Mutating a minibinder against a single-stranded DNA binding protein

The target is single-stranded DNA binding protein Ssb-like OB fold domain-containing protein.

Target sequence: MTIEDAKNQRSDITLQGTIEEKGEPRTVNTKYGETQVCDSYLKDETGRIKLTLWGEDIEKVKNGDTVSIQGAYTTTFRNEVQLNVPKKNGKLEVISN

Starting binder sequence: SEEEEAEEEEAVEGLDEGELMDFLQLIFQREFERLEAEESDRLFDRVIGFLERLMERVGERGLDLAADAALDFIRGIQEFRQELNQ

All structures and changes in binding described here come from computer predictions, not laboratory measurements.

1. What does E79S+Q82A do to the starting design? In the binder's fourth helix, E79 forms a salt bridge with target R26, while binder Q82 has no stable partner. The pair is predicted to weaken binding, so the starting design remains the current lead. S79 still hydrogen-bonds to R26, but a neutral hydroxyl may be a poor substitute for an opposite charge.

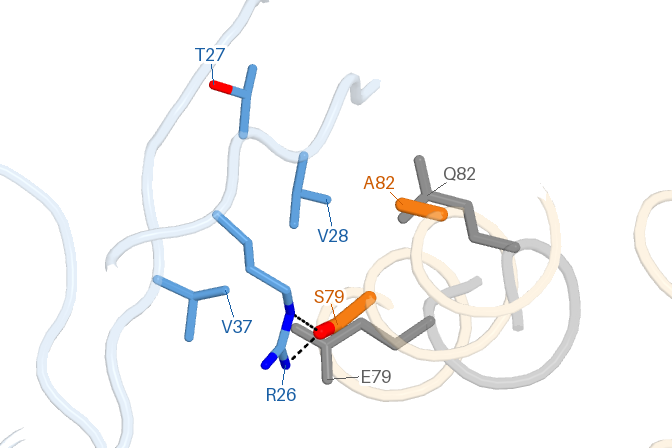
E79S+Q82A near target R26, T27, V28 and V37, with old side chains gray, new ones orange and target residues blue. Each close-up shows one of several predicted models, with close polar atoms joined by dashes; the text counts only contacts that most of the models share.

2. What happens when two glycines gain side chains in G18I+G76Y? Binder G18, in helix 2, has no lasting contact, and G76, in helix 4, only grazes target F77. This variant is expected to enhance affinity and becomes the current lead. I18 rests against target R10, while Y76 lies against target F77 and hydrogen-bonds to target K50 and Q82. Both plausibly fill unused space, though their contributions cannot be separated.

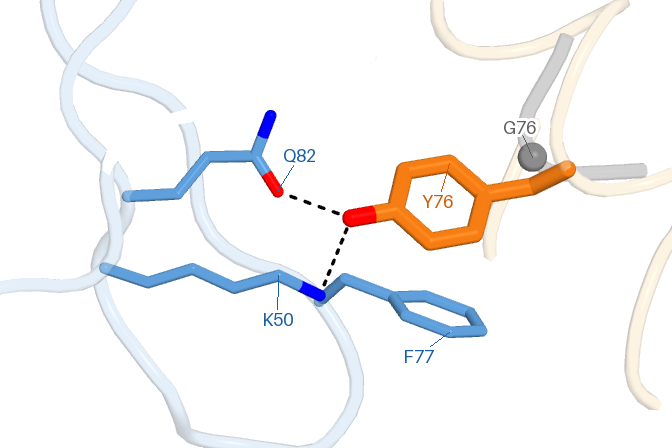
G76Y beside target K50, F77 and Q82.

3. Does removing two negative charges with E38S+D72N matter? Binder E38 has no regular partner, while D72 touches target W54 and hydrogen-bonds to target Q82. Predicted binding is about the same, and the variant is set aside. N72 stays against W54 and moves its hydrogen bond to target N84, perhaps an even trade.

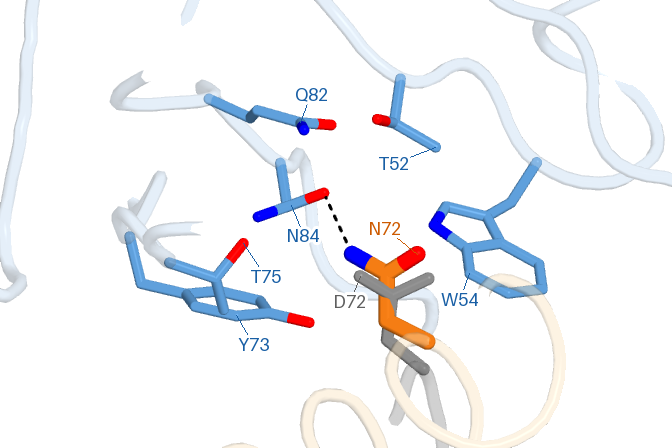
D72N among target residues including W54, Q82 and N84.

4. How do two binder phenylalanines respond to F28I+F73Y? F28 sits against target F77, and F73 against target T75. The change is expected to hurt and is dropped. Both new residues touch F77, and Y73 hydrogen-bonds to the backbone of target T76. However, binder Q25 and Q29 lose their bonds to that backbone, so the new hydroxyl may displace more than it adds.

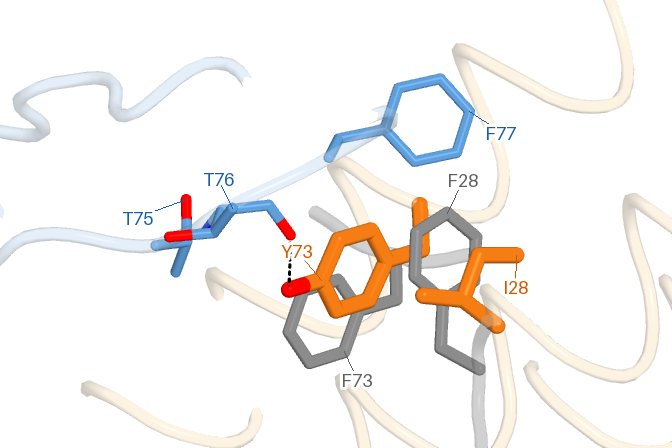
F28I+F73Y beside target T75, T76 and F77.

5. What comes of shrinking one residue and enlarging its neighbor with D68G+A69W? Binder D68 and A69 both touch and hydrogen-bond to target Y73, A69 through its backbone, and D68 also meets target P86. Binding is predicted to weaken sharply, so the current lead stands. No reliable bound arrangement emerges. Glycine may loosen the helix, and tryptophan may be too large for a site that fits alanine.

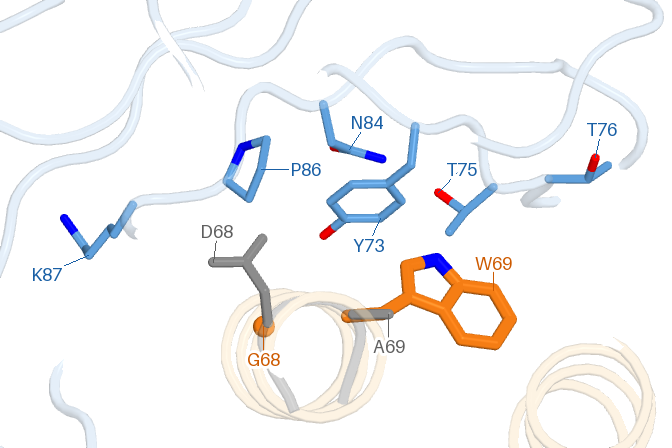
D68G+A69W laid onto the earlier design's pose, near target Y73, P86 and K87.

6. Can hydrophobic residues replace charged ones in E36W+R75M? Binder E36 forms a salt bridge with target R78. Binder R75 lies over target V28, V37 and W54, close to the like charge of target R26. The variant is expected to reduce affinity and is not kept. M75 touches target T30, T35 and W54, but W36 hardly reaches R78, and binder Y76 leaves target F77. Such losses may outweigh any relief from charge repulsion.

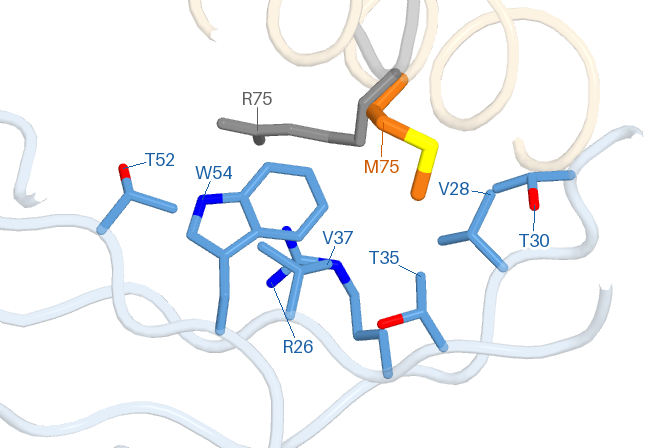
R75M near target R26, T30, T35 and W54.

7. What about D72N+R75I, which changes two residues on target W54? Binder D72 also hydrogen-bonds to target Q82, and R75 still sits near target R26. Together the mutations are predicted to strengthen binding, and both join the current lead. N72 keeps W54 and hydrogen-bonds to target Y73 and K87, while I75 nestles against target V28, T35 and W54. Isoleucine plausibly suits this largely nonpolar patch and avoids repelling R26, but neither mutation is tested alone.

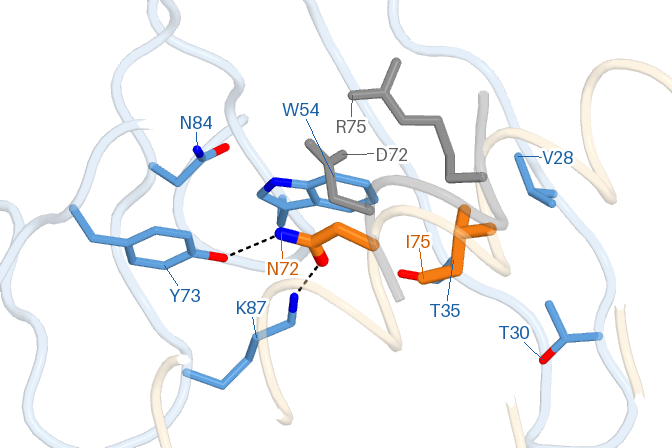
D72N+R75I with target V28, T35, W54, Y73 and K87.

8. Does L20A+E38S make a difference? Both positions are in the binder's second helix, and neither keeps steady contact with the target. The pair is expected to help and is carried forward. A20 and S38 do not engage the target either, so the contacts do not explain the result. An effect on the binder's own fold is one possibility.

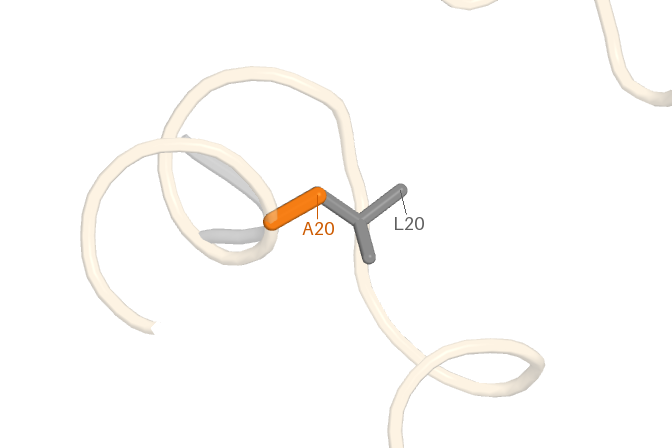
L20A, with no target residue close enough to be drawn.

9. How do the smaller side chains of F32L+N72S fare? Binder F32 covers target F77 and R78, while N72 touches target W54 and hydrogen-bonds to target K87. The variant is expected to reduce affinity greatly and is discarded. L32 retains only R78, and S72 merely brushes W54 and F77. Pulling back from both aromatic residues at once may be the cause.

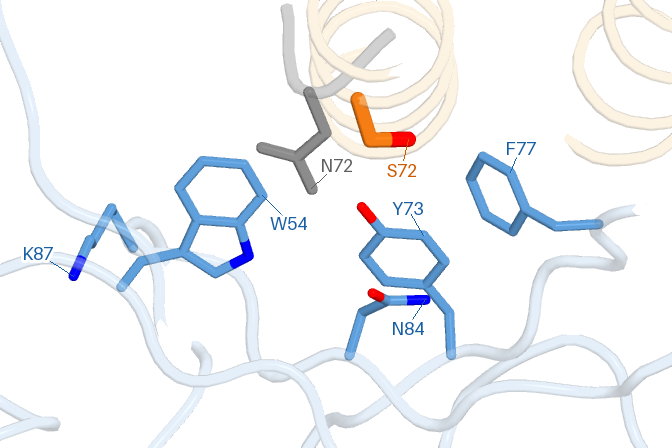
N72S near target W54, F77 and K87.

10. What does adding charges through N72D+Y76R do? Binder N72 and Y76 both lean on target W54, with N72 hydrogen-bonded to target K87 and Y76 to target T52 and Q82. This is predicted to weaken binding substantially, leaving the current lead in place. D72 loses the K87 bond. R76 keeps the tyrosine's hydrogen-bond partners and forms a salt bridge with target D39, but leaves W54 and approaches target R26. Repulsion and lost aromatic packing may outweigh the new bridge.

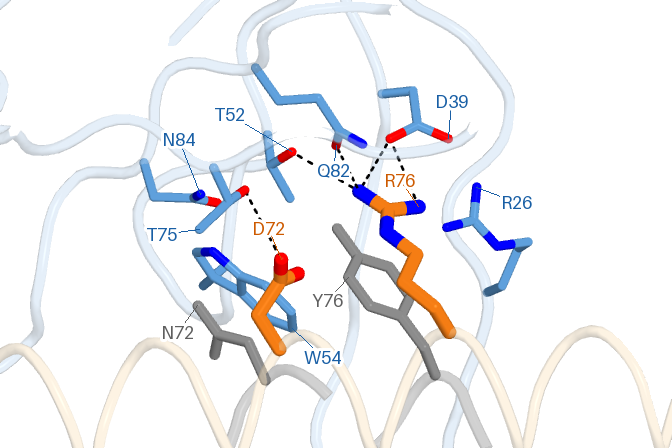
N72D+Y76R with target R26, D39, T52, W54 and Q82.

11. How does Q29D+I75H compare with the current lead? Binder Q29 rests on target F77, and I75 on target V28, T35 and W54. Expected affinity is essentially unchanged, and neither mutation is adopted. The binder shifts position, with D29 just skimming target T76 and H75 touching target V37 and W54 while hydrogen-bonding to target D39. These new contacts may offset those lost.

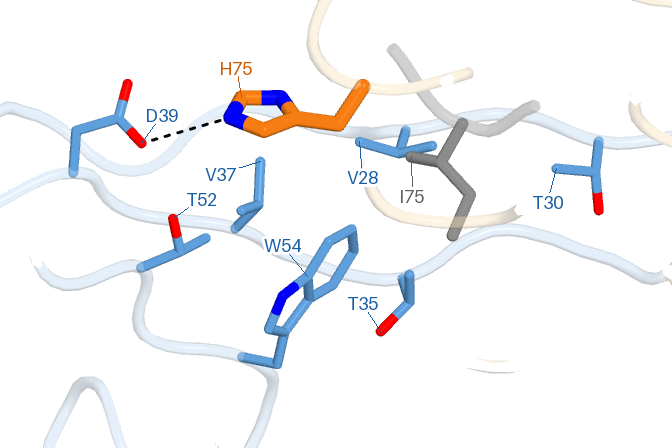
I75H near target V28, V37, D39 and W54.

12. What is the effect of L65Y+D68N? Binder L65 and D68 both contact target Y73 and P86. D68 also hydrogen-bonds to Y73 and holds target K87 through a salt bridge and a bond to its backbone. The pair is expected to hurt, so it is left behind. Y65 reaches further, to target S11, D12 and G71, but N68 and binder N72 both lose their links to K87. The wider contact may not repay the lost charge pairing.

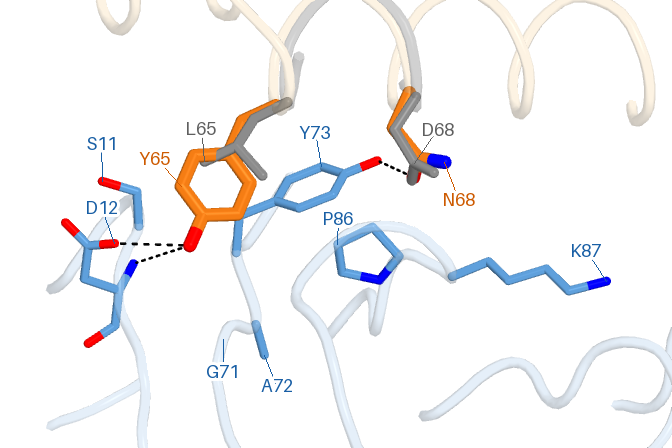
L65Y+D68N with target S11, D12, Y73, P86 and K87.

13. What if helix 2 takes F32W+E33R? Binder F32 lies across target F77 and R78, and E33 has only a glancing contact with R78. Little change in binding is predicted, and the current lead stays. W32 keeps F77, while R33 finds no stable partner, suggesting that another aromatic ring can serve at position 32. Binder E36's bridge to R78 and N72's bond to target K87 also disappear, so neither seems essential.

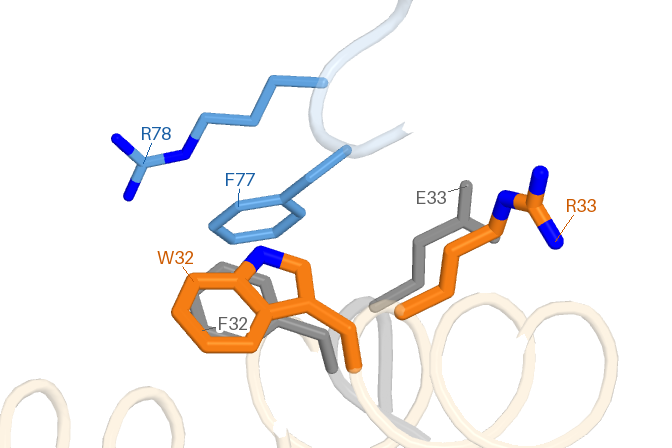
F32W+E33R beside target F77 and R78.

14. How does the target receive the charges of I18D+Y76K? Binder I18 touches target R10, while Y76 sits on target W54 and hydrogen-bonds to target T52 and Q82. The mutations are expected to reduce affinity and are not retained. D18 stays against R10 and hydrogen-bonds to target S11. K76 meets target F77 and Q82 but gives up T52 and W54. As with arginine, a flexible cation may be a poor replacement for the ring.

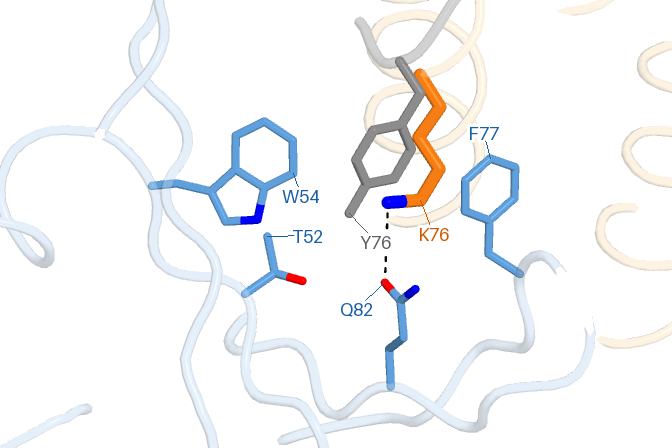
Y76K with target T52, W54, F77 and Q82.

15. Can serines stand in for acids in D22S+E36S? Binder D22 and E36 form salt bridges with target R10 and R78, respectively. Weaker binding is predicted, so both acids stay. S22 hydrogen-bonds to R10, S36 scarcely meets R78, and binder I18 slips off R10. Reduced attraction to the target's loop arginines is a likely reason.

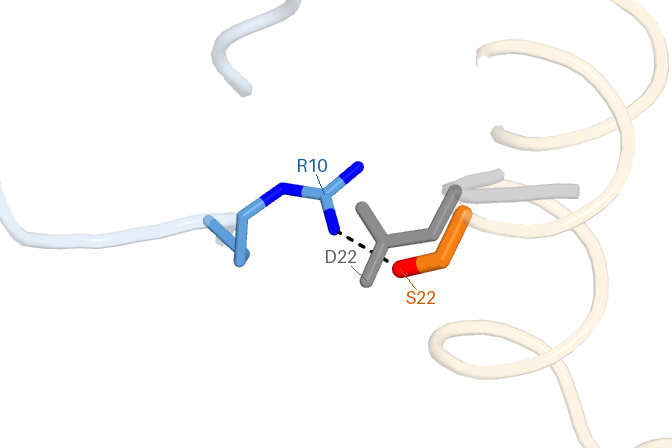
D22S beside target R10.

16. What follows from F28Y+Q82A? Binder F28 contacts target F77, and binder Q82 now touches target V28 and hydrogen-bonds to the backbone of target T27 and N29. The variant is expected neither to help nor to hurt appreciably, and is passed over. Y28 keeps F77, while A82 makes no lasting contact. The lost bonds may be dispensable, or balanced by new links from binder Q29 and E33 to target R78.

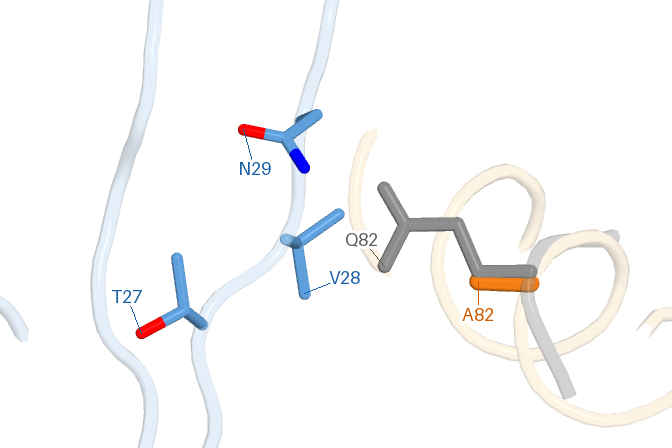
Binder Q82A near target T27, V28 and N29.

17. How do the larger side chains of M21Y+D68E affect the design? Binder M21 touches target Y73, and D68 engages target Y73, P86 and K87. The pair is predicted to weaken binding severely and is rejected. The binder cannot be placed with confidence, so its new contacts are unknown. Since glutamate preserves the charge, crowding around Y73 from either mutation is a reasonable guess.

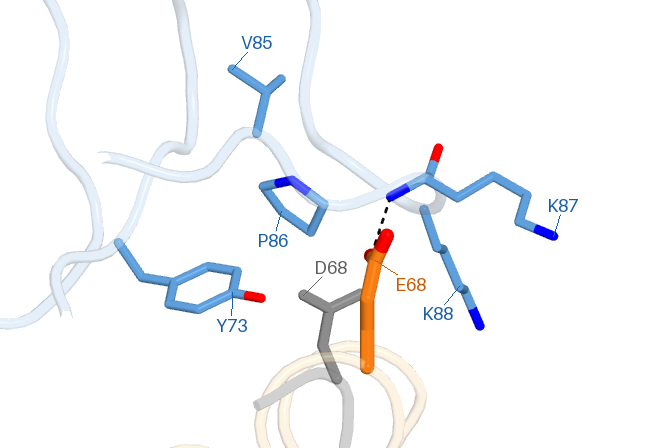
D68E near target Y73, P86, K87 and K88.

18. What does E52Q+L65P bring? Binder E52, in helix 3, forms a salt bridge with target K31 and a hydrogen bond with target Y32, while L65 rests on target Y73 and P86. The change is expected to hurt considerably, and the current lead holds. Q52 only grazes K31, and P65 keeps Y73 but loses P86. Proline lacks the backbone NH used in helical hydrogen bonds, so it may also distort helix 4.

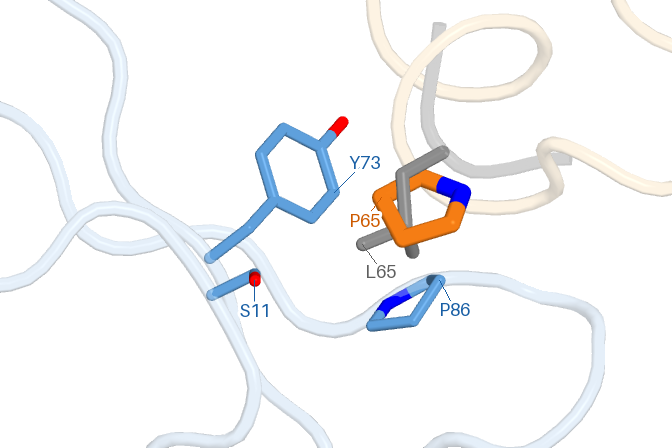
L65P near target S11, Y73 and P86.

The best design overall is variant 8, which carries G18I+L20A+E38S+D72N+R75I+G76Y. It is predicted to bind far more strongly than the starting design, with a confidently modelled interface.

Final binder sequence: SEEEEAEEEEAVEGLDEIEAMDFLQLIFQREFERLEASESDRLFDRVIGFLERLMERVGERGLDLAADAALNFIIYIQEFRQELNQ

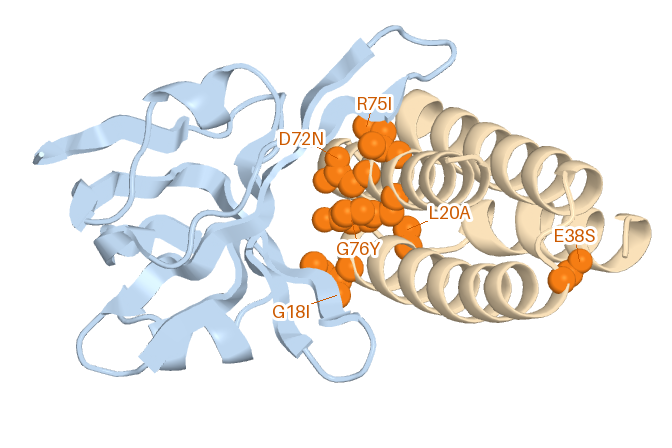
The whole final complex, with the target pale blue, the binder pale orange and side chains that differ from the start as orange spheres.

What does this target want from a binder? The predictions favor an interface carried by helices 2 and 4, although paired mutations leave each position's share uncertain. On helix 4, they favor a tyrosine at 76 that combines packing with hydrogen bonding, an asparagine at 72 and an isoleucine at 75, all gathered around target W54. Histidine also appears tolerable at 75. Around target Y73, they favor the close fit of binder M21, L65, D68 and A69. On helix 2, aromatic residues at 28 and 32 suit target F77, and isoleucine at 18 suits the side chain of target R10.

The predictions also favor keeping acids opposite the target's basic residues, with binder D22, E52, D68 and E79 facing target R10, K31, K87 and R26, respectively. They disfavor variants that neutralize those acids, put a positive charge at 76, shrink both 32 and 72, add bulk near target Y73, or bring glycine or proline into helix 4.